# Shaping a nanobody interface on adenosylcobinamide kinase

The target was adenosylcobinamide kinase from Desulfovibrionaceae, an enzyme of cobalamin biosynthesis. The nanobody's site spanned two helical stretches and the neighbouring strands and loops, a surface that mixed hydrophobic patches with charged side chains.

Target sequence: MIALILGGEKSGKSDFALEYLLAAPEPRLFVATGKALDPAFRAQIQRHRQERPTDIPVAEAGADLASVLSAAKGRYACVLVDALDFWLFACRQSPDPDGHVRALLACLDSWGESDIFLVSAEIGLGPIAATSETRAFVRALGELNRAVAKRADKAWLVAAGLPLQLK

Starting nanobody: DVQLVESGGGLVQPGGSLRLSCAASGFTLSSYNNGWFRQAPGKEREFIGAILRFDDFKYYEVSEKGRFTISRDNSKNTLYLQMNSLRPEDTAVYYCAAFRITSGGELKEYWGQGTLVTVSS

Folding the sequences together gives this model.
Amino acid sequence: MIALILGGEKSGKSDFALEYLLAAPEPRLFVATGKALDPAFRAQIQRHRQERPTDIPVAEAGADLASVLSAAKGRYACVLVDALDFWLFACRQSPDPDGHVRALLACLDSWGESDIFLVSAEIGLGPIAATSETRAFVRALGELNRAVAKRADKAWLVAAGLPLQLK
Amino acid sequence: DVQLVESGGGLVQPGGSLRLSCAASGFTLSSYNNGWFRQAPGKEREFIGAILRFDDFKYYEVSEKGRFTISRDNSKNTLYLQMNSLRPEDTAVYYCAAFRITSGGELKEYWGQGTLVTVSS
């Protein structure tokens, strides 16, 4: 199952996705894309629990997210990627941003039986950005979110800590 | 006071069935993600299945899929585990849990005391 989780800054989108990851069967993987993790959020992922003793491993991914996910495919019952907007920003600083996007989408097309949750920003509902570069990023992120949503079995918008199911 | 109390455990023959109950008091069970776990002697606690609070989405451990069914009765504030085709390796203490992440980012987590299931001829 592929799920897309959208929200704005401080919307609670990452906590929403983490509840799915925490409820999922082992083995589980958290993929960080360079987003600074809130200390409480990091503690929940990496806390050793006596009642549930297996920690959730963390993999770091830059523009190479598709390679990280391809290597994880079939090894984990559940994968959480937080977040696609940080990943897309990294891709657009690399030589072939479109190639990285195509590789991610191809990876999702062949994802298989396990679950993947993809957190991304919804920023197109805000004020029009002041620079053409920022506007181009907002459009590219919107296009990425649409392409991921097409492949997703479920999609959510989290606003003010409250989830709205879109799909 | 917040409490989860499991019941319905006992001795059962191989191939038999049991239905476990987990009654919640002091909170609304459906406001939390709910799960079943078990711990066999000398082993780590293992996941059986869960119901998510957002959309009643259900997870099952792959090896248990089709034999075990999780359900919830919100009017009784009770979680159930229906176990069919029981085997000696299903012998364990069975635990229910409820958890969520609060608006402050804190994980709230409640566990029951457990109920023993013994599968033996």

Residues are numbered sequentially along each chain, not by an antibody convention. All structures and binding effects were computed, not measured.

At the start, the binder's CDR2 lay around target Y20, CDR3 covered the helix from D15 to A23, and all three CDRs reached target E19. Each variant was built on the best design so far, the incumbent, and compared with it.

## CDR2 and the surface around target Y20

Upon L52I, the complex was predicted to form far more readily, and this variant became the incumbent. In CDR2, leucine had rested against target Y20 and A23, whereas isoleucine kept only Y20. Binder F47 also left target A24, and binder Y59 lost its hydrogen bond to target D115. These losses did not explain the gain, though a beta-branched side chain may have suited the local backbone better.

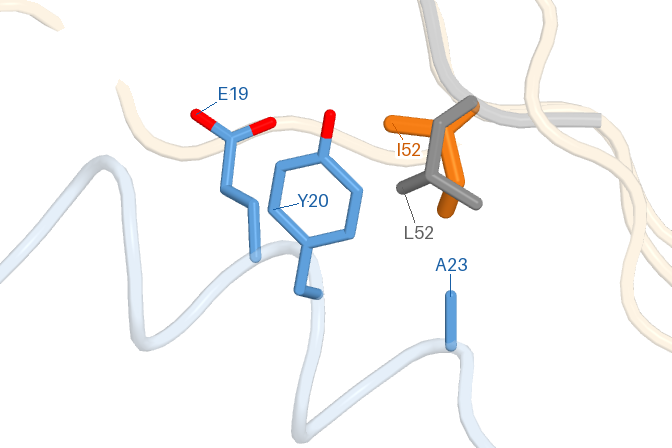
L52I beside target E19, Y20 and A23, with the old side chain in gray, the new one in orange and target residues in blue. These views use one predicted model apiece and draw its polar contacts as dashes; only those that persist from model to model count as bonds in the text.

With F54K+I101H in the binder, affinity was expected to fall sharply, so the incumbent stayed. F54 in CDR2 had nestled among target F16, E19, Y20 and P163, while I101 in CDR3 had lain against D15, L18 and E19. The variant could not be placed reliably on the target. Both mutations put polar groups into partly hydrophobic surroundings, and either could have been responsible.

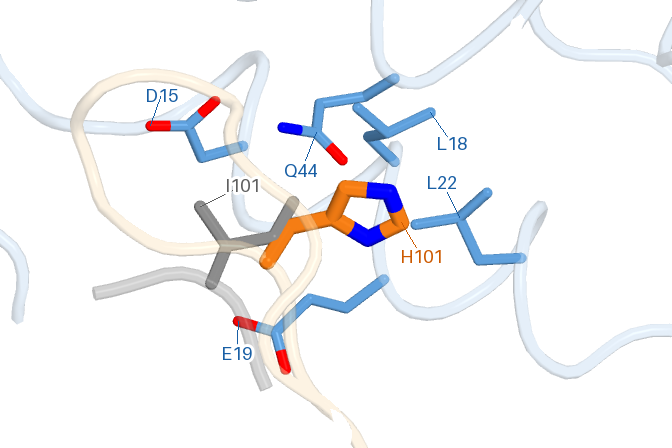
I101H, with the variant overlaid on the earlier design's pose, near target D15, L18, E19, L22 and Q44.

For D55L+E106Q, the computed verdict was much weaker binding, and the pair was dropped. D55 in CDR2 had made a hydrogen bond to target Y20 and a salt bridge to K154 while leaning on W156. E106 in CDR3 had only grazed target Q44. No dependable arrangement emerged, but D55L was the likelier cause, since leucine could make neither polar interaction.

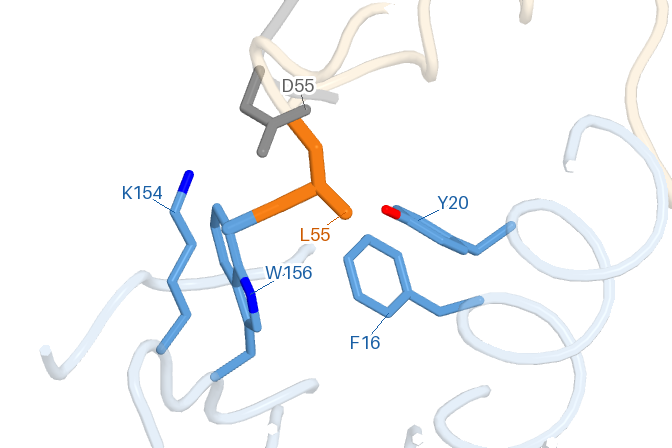
D55L among target F16, Y20, K154 and W156.

R53N was evaluated next. The verdict was a large predicted loss, and arginine was retained. This CDR2 residue had formed a salt bridge with target E19, and without it the binder's placement became uncertain. The shorter, neutral asparagine probably lacked both the reach and the charge to engage that glutamate.

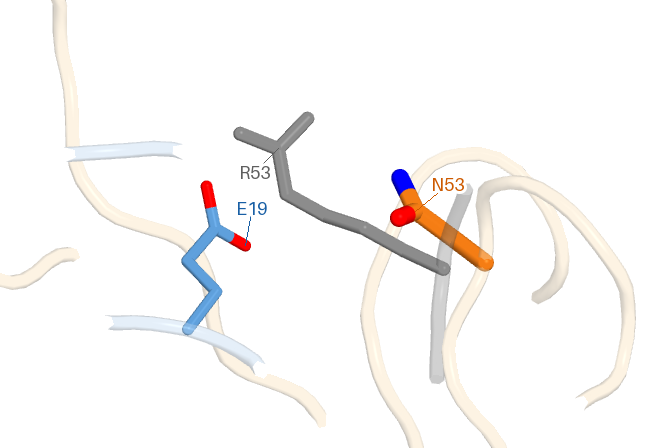
R53N beside target E19.

With F54V+D55M, the binder was predicted to hold the target far less avidly, and neither mutation was kept. Valine offered less surface than the ring that had contacted target F16, Y20 and P163, and methionine had no charge to pair with target K154. Either change could have undermined CDR2, but there was no trustworthy complex to inspect.

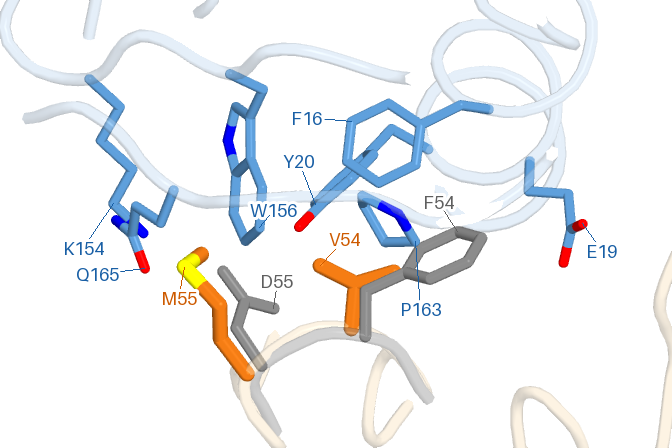
F54V+D55M superimposed on the earlier design's pose, with target F16, E19, Y20, K154, W156 and P163.

Next came N33F+D55Q; relative to the incumbent, modelled binding deteriorated greatly, and the variant was set aside. N33 in CDR1 had hydrogen bonded to target E19, which a phenylalanine side chain could not do. Glutamine at binder position 55 stayed polar but gave up the charge facing target K154. The variant found no settled position, and the two effects could not be separated.

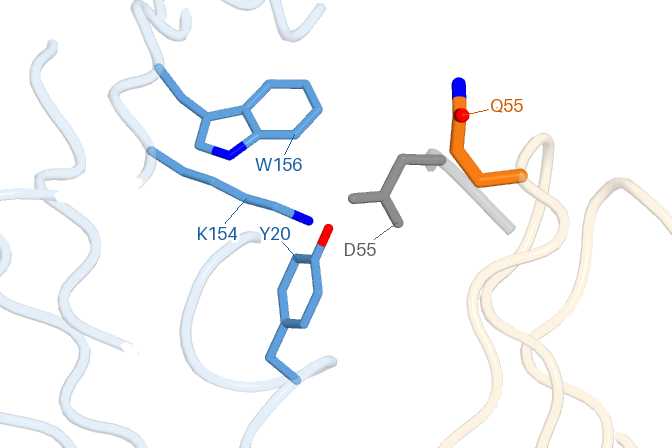
D55Q, laid onto the earlier design's pose, near target Y20, K154 and W156.

Upon D55S+R100E, the modelled complex formed far less readily, leaving the incumbent in place. Serine could not replace the salt bridge to target K154. In CDR3, R100 had only brushed target E19, but glutamate there may have brought like charges together. The geometry was again unresolved. Every replacement of D55 had fared badly, though always alongside a second mutation.

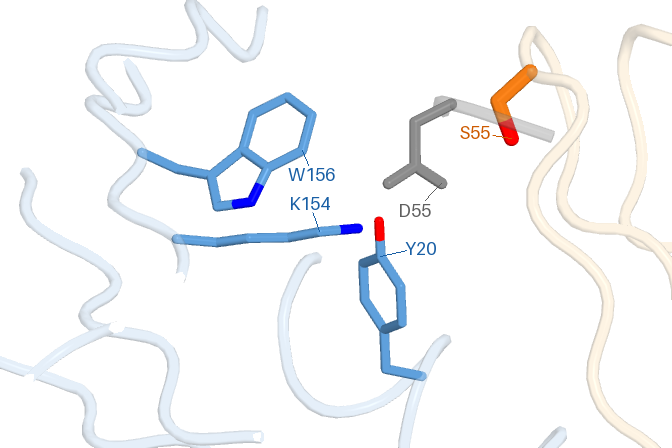
D55S, overlaid on the earlier design's pose, with target Y20, K154 and W156.

When the binder carried F57E, its predicted affinity fell steeply, and the mutation was discarded. This CDR2 position exchanged packing against target Y20 for a salt bridge to K154, and the backbone of binder G105 gained a hydrogen bond to target Q44. New bonds did not guarantee a gain: the added carboxylate may have been unwelcome near target D115 and the binder's own D55.

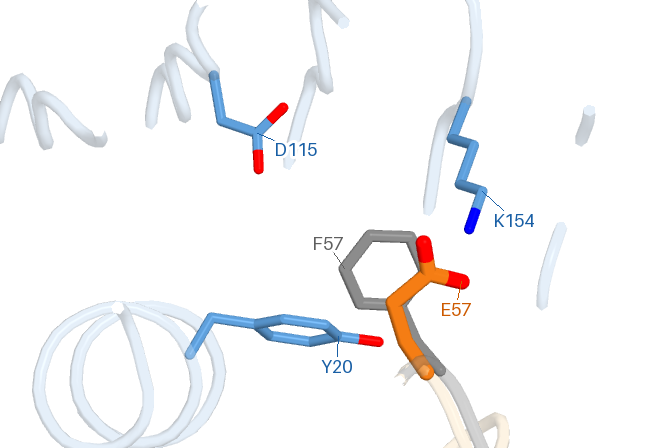
F57E near target Y20, D115 and K154.

The binding prediction for I52L+E106I was much worse, so the incumbent stood. Binder I52 had contacted target Y20, and E106 had lain at the edge of target Q44; the variant had no reliable placement. Because leucine had already compared poorly with isoleucine at position 52, the reversal probably contributed, while the effect of E106I remained unknown.

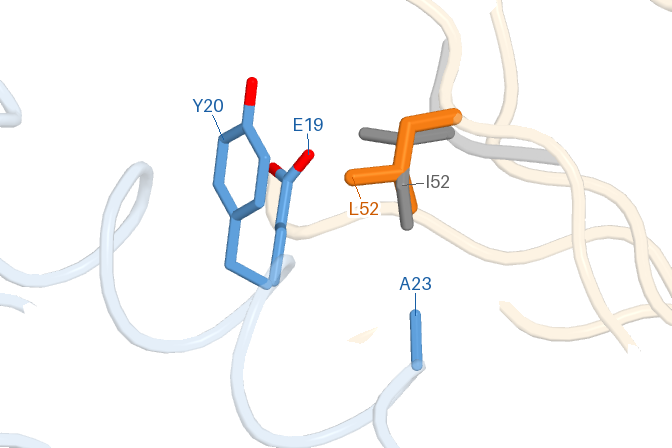
I52L beside target E19, Y20 and A23.

## CDR3 and the target helices

D56G+E109Y was evaluated. The verdict was a predicted gain, and both mutations were carried forward. In CDR3, E109 had paired with target R49 but also sat near the like charge of E51. Tyrosine instead lay against target H48 and E51 and hydrogen bonded to H48. Binder F47, Y59 and I101 gained contacts with target R52, Y20 and Q44, respectively, while binder R45 left E51.

Relief of repulsion was a plausible explanation. However, although CDR2 position 56 had no stable target contact before or after, glycine could have helped by changing the loop's shape or charge.

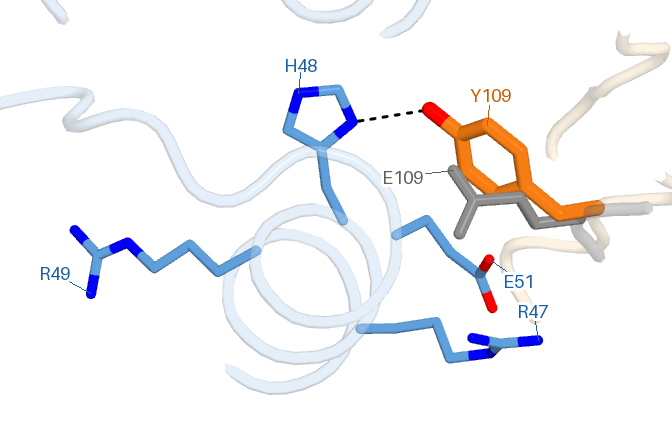
E109Y among target R47, H48, R49 and E51.

With F99Y+R100G, the binder was expected to bind far less avidly, and the pair was rejected. The contacts did not explain this, since in CDR3 position 99 still rested on target A23 and position 100 still skimmed E19. The added hydroxyl may have been poorly accommodated, or glycine may have loosened the loop.

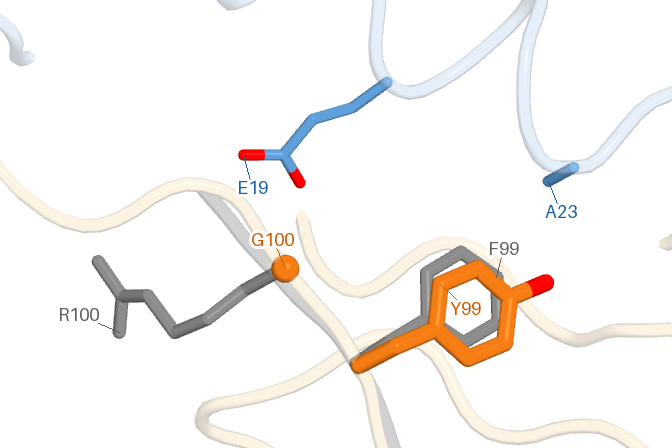
F99Y+R100G near target E19 and A23.

For F57Y+Y109E, predicted binding remained about level with the incumbent, which was retained. Binder F57 had by now only lightly touched the target, whereas tyrosine settled against M1, Y20 and D115 and hydrogen bonded to D115. Binder E109 recovered its salt bridge to target R49 and its closeness to E51, and CDR3 lost contacts with Q44. A gain at 57 may have offset a loss at 109, or neither change mattered much.

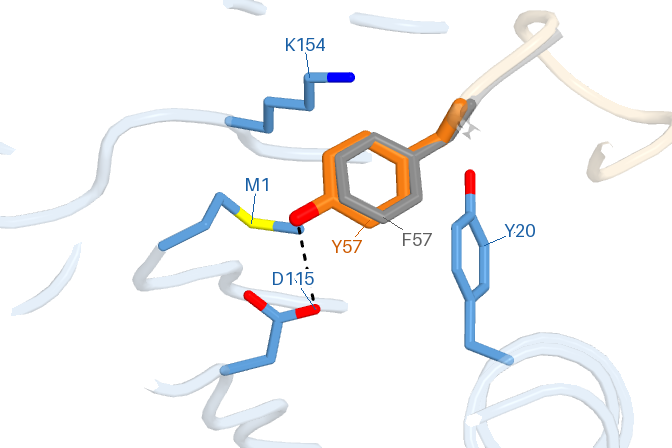
F57Y with target M1, Y20, D115 and K154.

Upon I101L+Y109A, the complex was predicted to form less readily, and neither mutation was adopted. Leucine preserved the contacts with target D15, L18 and E19, including the backbone hydrogen bond, and traded Q44 for L22. Alanine lost the hold on target H48 and E51, and framework residues F37 and F47 came away from target R52. Removing the tyrosine ring looked the more disruptive change, though it was not tested alone.

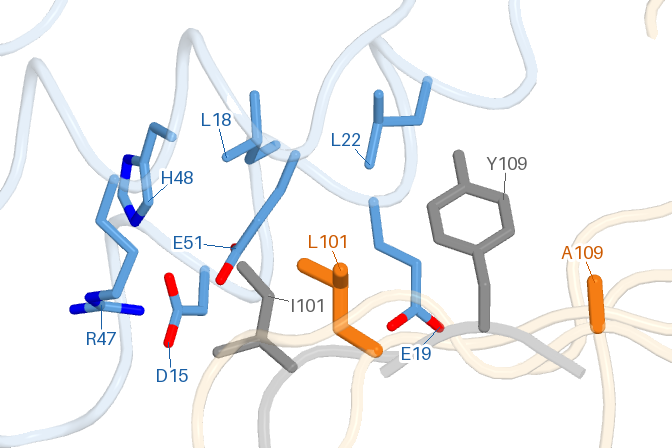
I101L+Y109A with target D15, L18, E19, L22, R47, H48 and E51.

With F99H in the binder, computed affinity fell, so phenylalanine stayed. Histidine kept the contact with target A23 and added L22, but binder Y109 lost its hydrogen bond to H48, and binder Y59 and I101 lost packing against Y20 and Q44. A polar ring probably suited this hydrophobic patch less well, a reading also consistent with the variant containing F99Y.

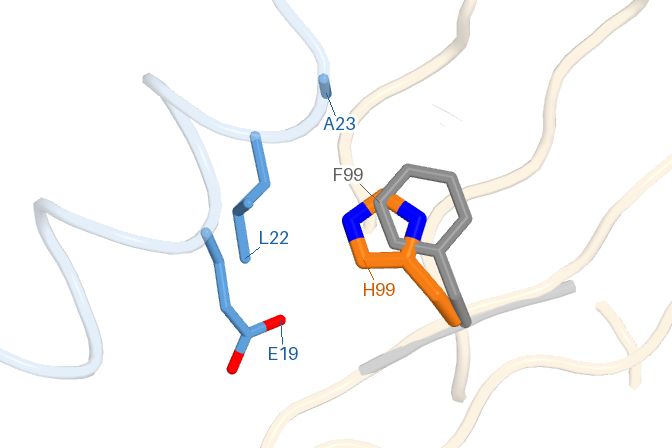
F99H near target E19, L22 and A23.

## The loops facing target E19, Q44 and D115

For N33T+F57K, the computed verdict was improved binding, and this variant became the incumbent. Threonine preserved the CDR1 hydrogen bond to target E19. Lysine replaced the glancing contacts of F57 by lying along target Y20 and forming a salt bridge with D115. Binder R45 also gained a salt bridge to target E51, and binder R53 and D55 added packing against E19 and Y20, although I101 left target Q44. Charge pairing at 57 would fit the poor result with glutamate there, but threonine may have shared the credit.

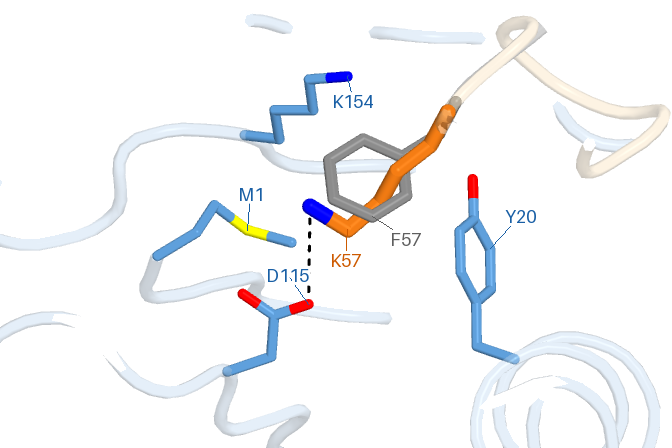
F57K with target M1, Y20, D115 and K154.

S31N+G105S was evaluated. The predicted effect was neutral, and the incumbent remained. Position 31 in CDR1 made no lasting target contact with either side chain. In CDR3, serine kept the backbone hydrogen bond to target Q44 and added a hydrogen bond to D15, while binder I101 regained Q44. The new bond may merely have replaced one to water.

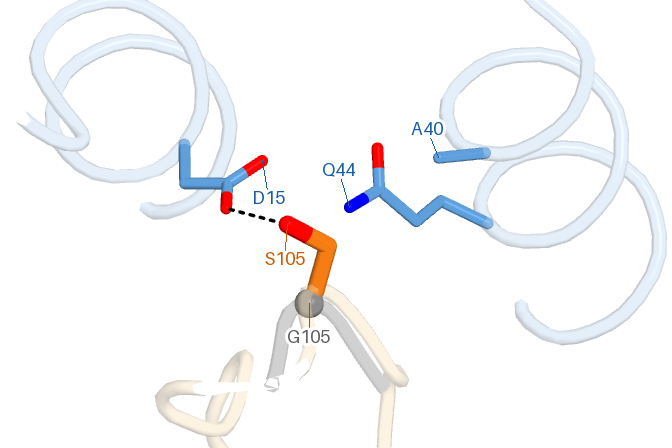
G105S near target D15, A40 and Q44.

With K57Y, the binder was predicted to bind much as before, and lysine was kept. Tyrosine exchanged the salt bridge to target D115 for a hydrogen bond and spread across M1, Y20 and D115. Elsewhere, gains such as binder F99 against target L22 accompanied losses such as the bridge from binder R45 to target E51. A positive charge at 57 therefore appeared dispensable, perhaps because tyrosine also engaged D115.

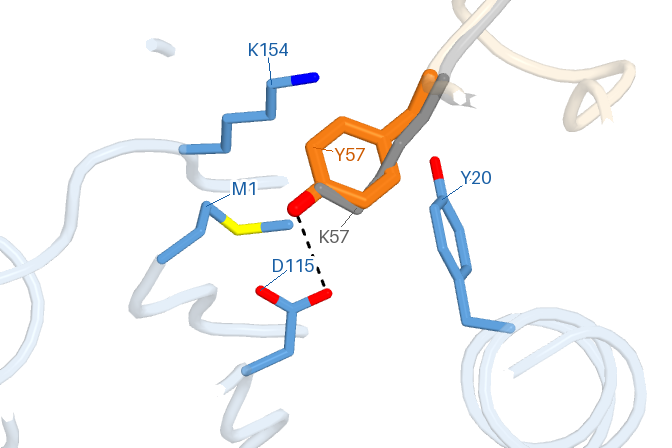
K57Y with target M1, Y20, D115 and K154.

## The whole interface

The best design carried N33T+L52I+D56G+F57K+E109Y and was predicted to bind far better than the starting nanobody, with a confidently modelled interface.

Final nanobody: DVQLVESGGGLVQPGGSLRLSCAASGFTLSSYTNGWFRQAPGKEREFIGAIIRFDGKKYYEVSEKGRFTISRDNSKNTLYLQMNSLRPEDTAVYYCAAFRITSGGELKYYWGQGTLVTVSS

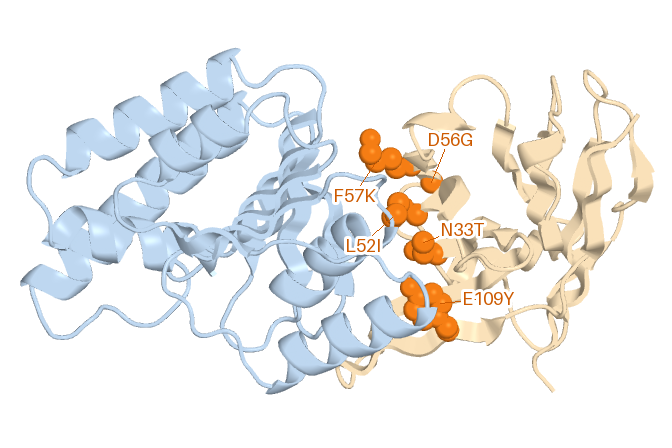
The final complex, with the target in pale blue, the binder in pale orange and side chains that differ from the start as orange spheres.

The predictions favored a CDR2 closely matched to the surface around target E19 and Y20: isoleucine over leucine at 52, arginine at 53 to pair with E19, and lysine or tyrosine at 57 to engage D115. They also supported an aromatic ring at 54 and aspartate at 55 facing target K154, although that evidence came from paired mutations. In CDR1, a small polar residue at 33 maintained a hydrogen bond to target E19.

In CDR3, the favored design placed hydrophobic F99 and I101 along the target helix from D15 to A23, and tyrosine at 109 against H48 and E51. The tyrosine's benefit was never separated from that of glycine at 56. Framework residues, including F37, R45, F47 and W111, extended the interface over target E51 and R52.

The predictions argued against an acid at binder position 57, a polar ring at 99, and removal of the charges at 53 or 55. They also suggested caution at R100, since both variants that replaced it fared much worse despite its slight contact with the target.